Interviewer: The binder covers a patch of helix, strand and neighbouring loops on a predicted S4-domain RNA-binding protein from Methanopyrus.

The target sequence is MTVGRRLDAFLRDVGLAESRREAKRLVESGRVRVNGKLVRKPWWLVSPGDEIEVDGVTVRVEDNGGERRVSRIEGARSE

The starting nanobody is QVQLQESGGGLVQPGGSLRLSCAASGTIGSDRPLGWYRQAPGKERELVASILGGSLRAYAESVEGRFTISRDNVKNTLYLQMNSLKPEDTAMYYCRDKDPKSWGQGTQVTVSS

How are its substitutions judged?

Designer: Each candidate is made from the best design so far and compared with it. All structures and outcomes are computed, not measured.

Interviewer: Take L52R/G54M/R57Y, in the binder's CDR2. L52 rests on target F10, D13 and V14, G54 hydrogen-bonds to target N64, and R57 to target E62 and N64. Improvement or regression?

Designer: A large predicted regression, with no reliable binding pose. Arginine may suit the partly hydrophobic site at 52 poorly, but any of the three could be responsible.

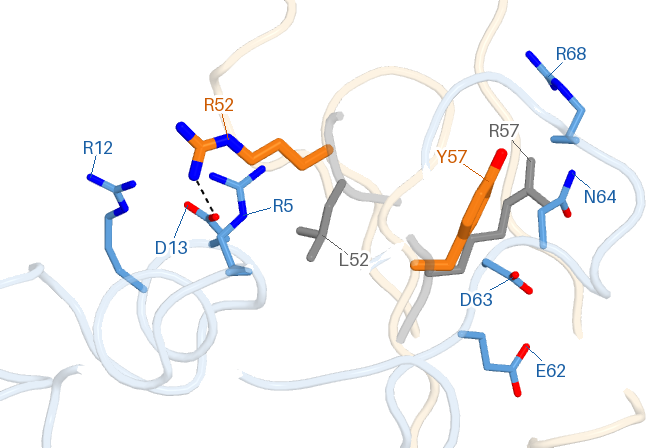
L52R and R57Y near target D13, E62 and N64, with old side chains gray, new ones orange and target residues blue. These views use one predicted model apiece and draw its polar contacts as dashes; a bond that most other predictions lack is treated as absent in the text.

Interviewer: Binder S50 touches target V14, G53 grazes target R5, and Y59 pairs backbones with target R60 while touching E62. Would S50M/G53E/Y59L tighten or loosen the grip?

Designer: Neither, the predictions say, so it is not kept. The pose shifts, and E53 forms a salt bridge with target R5 but approaches the negative D13, possibly offsetting the gain. L59 retains the tyrosine's contacts.

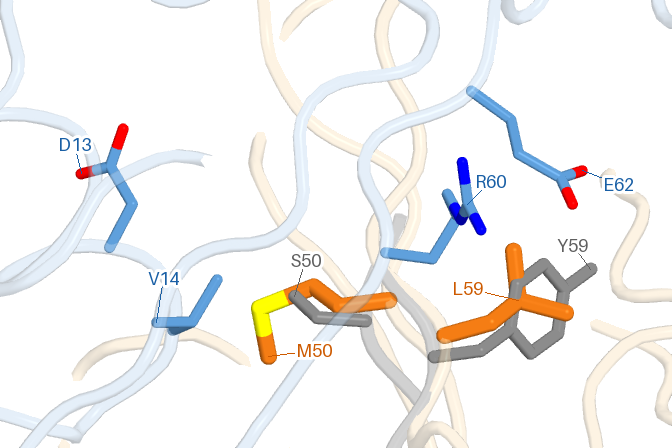
S50M and Y59L near target V14, R60 and E62.

Interviewer: Where does L52I/S55P/L56M land? Binder L52 lies against the target helix, S55 pairs backbones with target N64, and L56 touches target P48 and V61.

Designer: On par in the modelling, and also set aside. In a shifted pose, I52 keeps the helix contacts, P55 keeps the backbone bond, and M56 meets target G4, R5 and V61. Similar hydrophobic residues seem tolerated at 52 and 56.

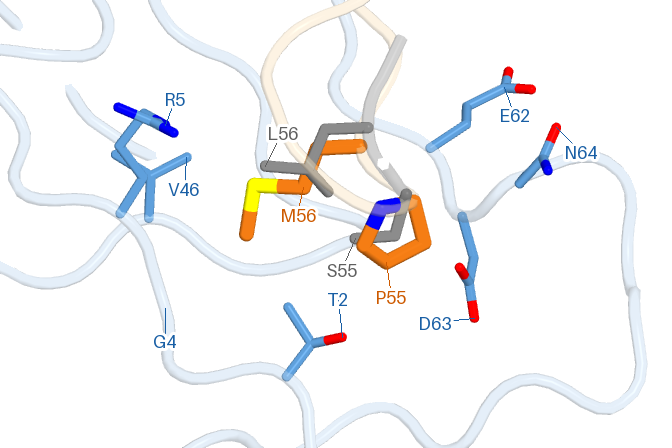
S55P and L56M near target G4, R5 and N64.

Interviewer: Is S55F/R57Q/K98A favourable? Binder S55 and R57 bond to the target backbone, while K98, in CDR3, touches target R12 and D13.

Designer: No, it is predicted to be strongly unfavourable. No dependable pose emerges, so contacts cannot explain why.

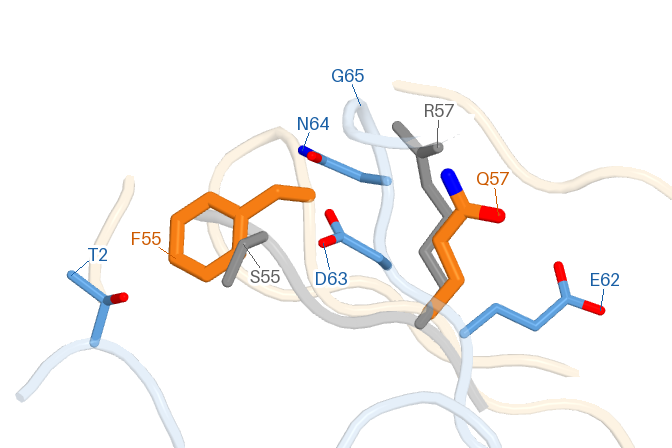
S55F and R57Q, overlaid on the earlier pose, near target E62 and N64.

Interviewer: G53V/L56V alters the glycine beside target R5 and the leucine on target P48 and V61. Is that an improvement or a regression?

Designer: A computed regression, with the binder's placement uncertain. Valine may be too short to reach where leucine does, or may restrict the loop at 53.

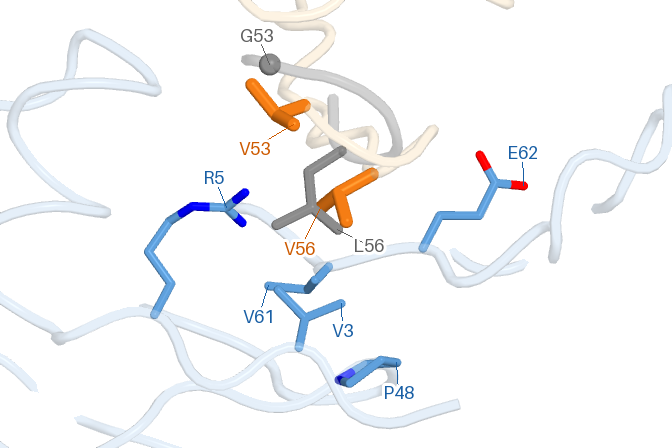
G53V and L56V near target R5, P48 and V61.

Interviewer: Binder G54 bonds to target N64, R57 to target E62 and N64, and K98 lies against the target helix. Would G54R/R57I/K98L tighten or loosen the hold?

Designer: Loosen it greatly, by prediction. Without a trustworthy pose, the cause stays open.

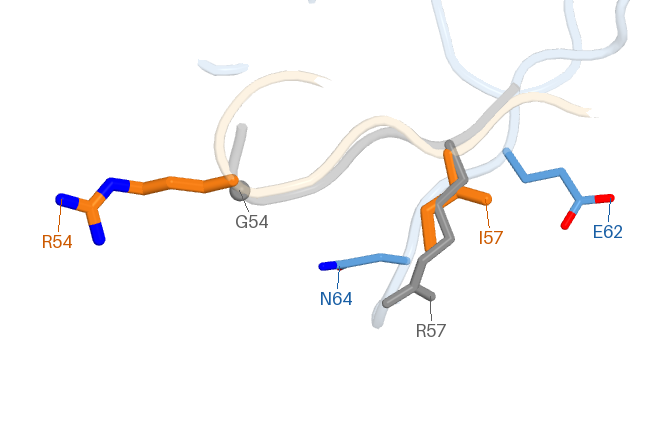
G54R and R57I, overlaid on the earlier pose, near target E62 and N64.

Interviewer: G53S/L56N returns to the glycine by target R5 and the leucine on target P48 and V61. Where does it land?

Designer: Far below the best design so far, as computed, and with no settled pose. Polar asparagine is plausibly a poor partner for proline and valine.

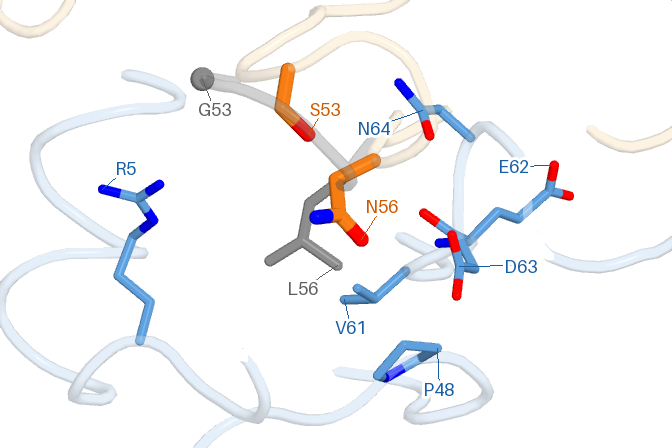
G53S and L56N, overlaid on the earlier pose, near target R5, P48 and V61.

Interviewer: Does L52I/L56P/R57I favour binding? Binder L52 covers the target helix, L56 touches target P48 and V61, and R57 pairs backbones with target E62.

Designer: No, the prediction is unfavourable and the pose uncertain. L52I appears earlier in a neutral candidate, so suspicion falls on the others. Proline could distort the backbone that pairs with the target.

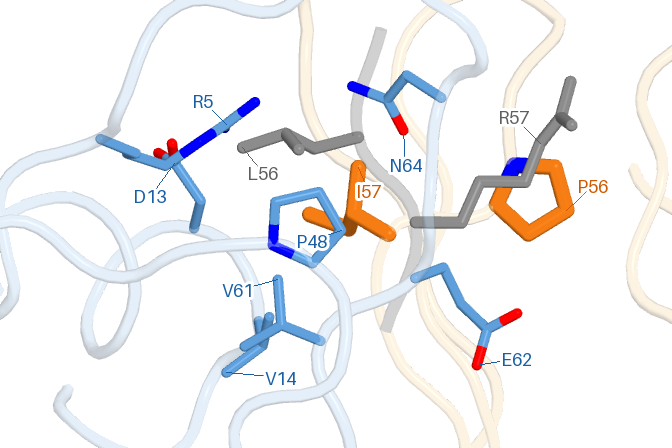
L56P and R57I near target P48, V61 and E62.

Interviewer: In G54E/K98R, the old glycine bonds to target N64 through its backbone, and the lysine touches target R12 and D13. Improvement or regression?

Designer: A predicted improvement, and both substitutions carry forward. R98 forms a salt bridge with target D13, though still near the positive R12, while E54 only brushes target N64 and R69. The bridge is the likelier explanation, but neither substitution is tested alone.

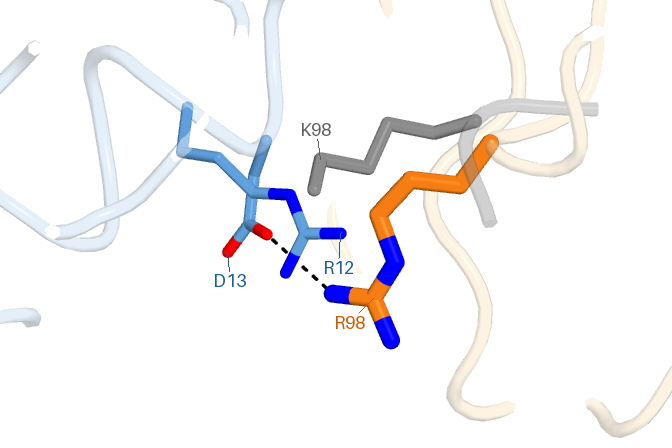
K98R near target R12 and D13.

Interviewer: Binder P33, in CDR1, touches target D13, E54 skims target N64, and A58 sits against target F10. Would P33M/E54I/A58D tighten or loosen the grip?

Designer: It is expected to loosen it sharply, and no credible pose appears. Putting aspartate's charge against a phenylalanine ring is one probable cost.

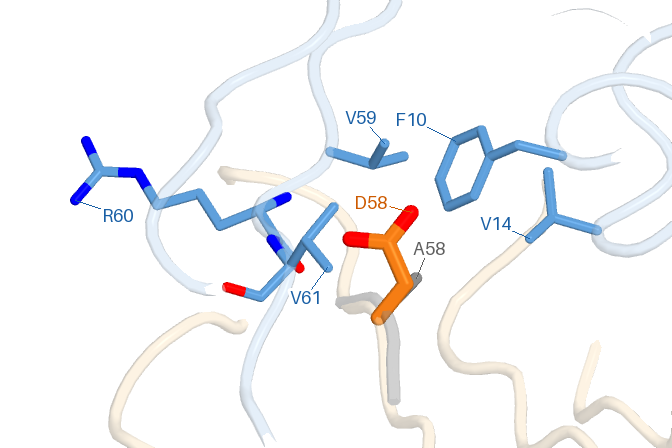
A58D, overlaid on the earlier pose, near target F10, V14 and V59.

Interviewer: Where does E54G/R57I/R98G land? Binder E54 makes little contact, R57 pairs with target E62 and now bridges to E67, and R98 bridges to target D13.

Designer: Far below in the predictions, with no clear placement. Removing both arginines sacrifices two salt bridges, which may explain it.

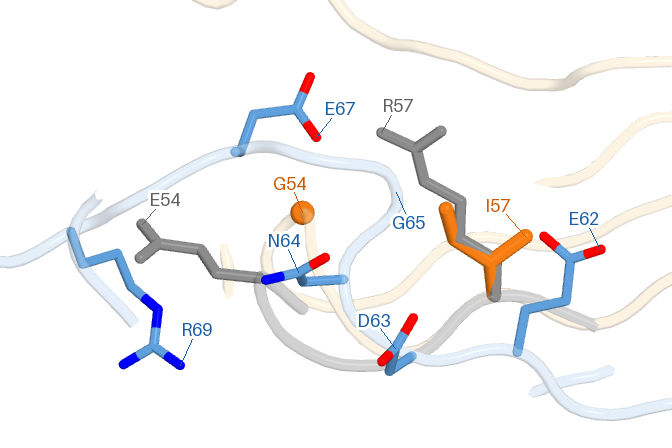
E54G and R57I, overlaid on the earlier pose, near target E62, N64 and E67.

Interviewer: Binder S50 touches target V14, S55 pairs with target N64, and L56 meets target P48 and V61. Is S50G/S55T/L56N a favourable change?

Designer: No, it is modelled as very unfavourable, with an unresolved pose. This second large drop with L56N supports a hydrophobic preference there, without proving it.

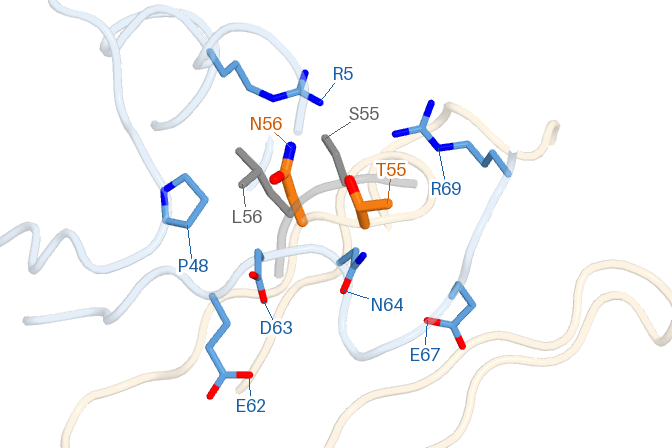
S55T and L56N, overlaid on the earlier pose, near target P48 and N64.

Interviewer: P33H/A58W/R98D replaces two binder residues touching target D13, plus the alanine on target F10. Does binding improve or regress?

Designer: It is predicted to regress badly, leaving no reliable pose. Tryptophan may be too bulky, and D98 could repel target D13.

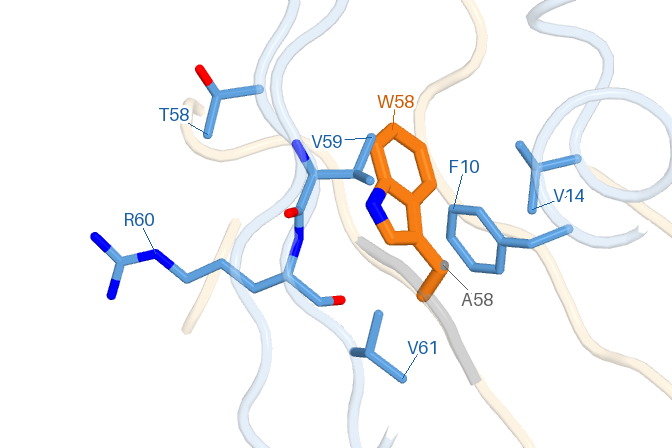
A58W, overlaid on the earlier pose, near target F10, V14 and V59.

Interviewer: Binder L52 covers the helix and now bonds to target R5, S55 pairs with target N64, and R98 bridges to target D13. Would L52P/S55A/R98Q tighten or loosen the hold?

Designer: Tighten it, by prediction, so all three are kept. P52 preserves the helix packing and A55 the backbone bond. Q98 hydrogen-bonds to target R12 and the V14 backbone, which also exchanges a bond from binder Y37 for one from S50. Removing a positive charge beside target R12 while keeping a polar side chain may help, though credit cannot be divided.

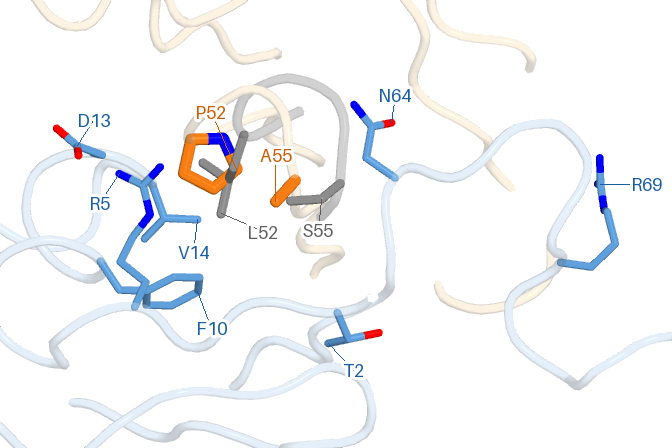
L52P and S55A near target F10, D13, V14 and N64.

Interviewer: Where does P52I/E54G land? Binder P52 rests on target F10, D13 and V14, and E54 hardly reaches target N64.

Designer: Below the best design so far, as modelled. I52 gains target R5 but loses D13, and G54 recovers its backbone bond to target N64. These contacts do not clearly explain the drop.

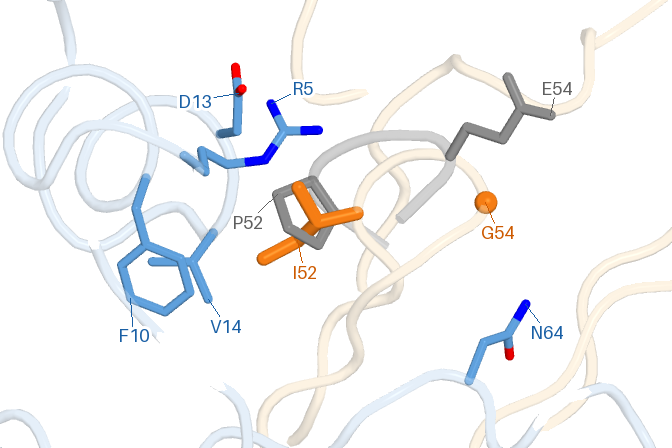
P52I and E54G near target R5, D13 and N64.

Interviewer: Binder D31 has no consistent target contact, while D99 forms a salt bridge with target R12. Is D31F/D99P favourable?

Designer: No, it is computed to be unfavourable. F31 finds no steady partner, P99 only grazes target R12, and the bridge from binder R96 to target E18 disappears. Losing those charge pairs is the likely cost.

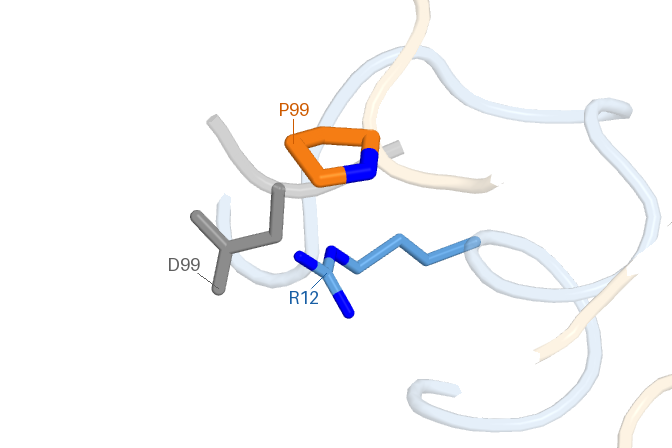
D99P near target R12.

Interviewer: Binder S30 has no steady contact, P52 lies on the target helix, and G53 just reaches target R5. Is S30G/P52I/G53D an improvement or a regression?

Designer: A predicted improvement, and all three carry forward. D53 forms a salt bridge with target R5 and a backbone hydrogen bond to N64, while binder R57 gains a bridge to target E62. I52 keeps the helix packing, and G30 stays unengaged. D53 is a plausible contributor but is not isolated, and the earlier E53 candidate makes the same bridge without a net gain.

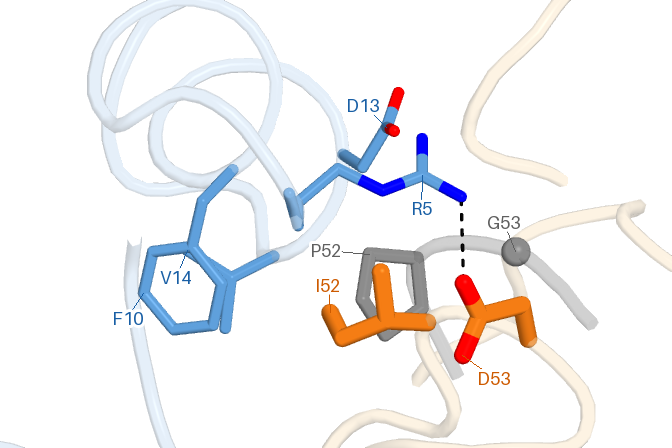
P52I and G53D near target R5, F10, D13 and V14.

Interviewer: Which design is best overall?

Designer: That one, which is predicted to bind far better than the start and differs from it by S30G/L52I/G53D/G54E/S55A/K98Q.

Its sequence is QVQLQESGGGLVQPGGSLRLSCAASGTIGGDRPLGWYRQAPGKERELVASIIDEALRAYAESVEGRFTISRDNVKNTLYLQMNSLKPEDTAMYYCRDQDPKSWGQGTQVTVSS

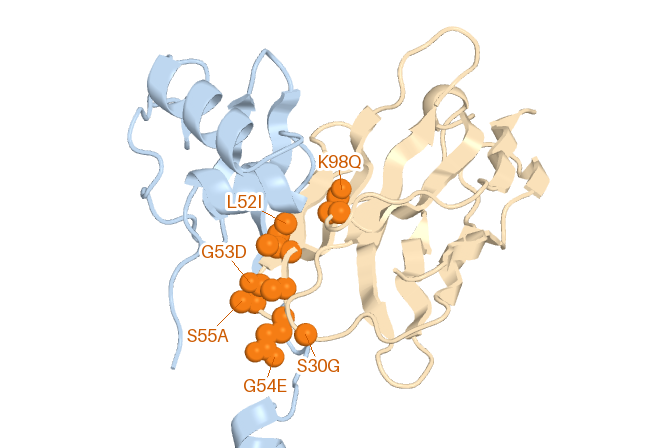
The final complex, with the target pale blue, the binder pale orange and side chains that differ from the start as orange spheres.

Interviewer: What does this target want from a binder?

Designer: The predictions favour backbone pairing from binder positions 55, 57, 59 and 61 to target N64, E62, R60 and T58. Beside that, they favour hydrophobic packing: binder L47 and a nonpolar residue at 52 around target V14, leucine or methionine at 56 against target V61, and a small alanine at 58 against target F10.

Complementary charges surround this core, with binder D53, R57, E64, R71, R96 and D99 meeting target R5, E62, R60, E67, E18 and R12, respectively. Position 98 appears to suit a long hydrogen-bonding side chain such as glutamine or arginine.

The predictions argue against replacing binder R57 or D99, putting asparagine, valine or proline at 56, and adding charge or bulk at 58. Every candidate combines substitutions, so each preference remains an inference.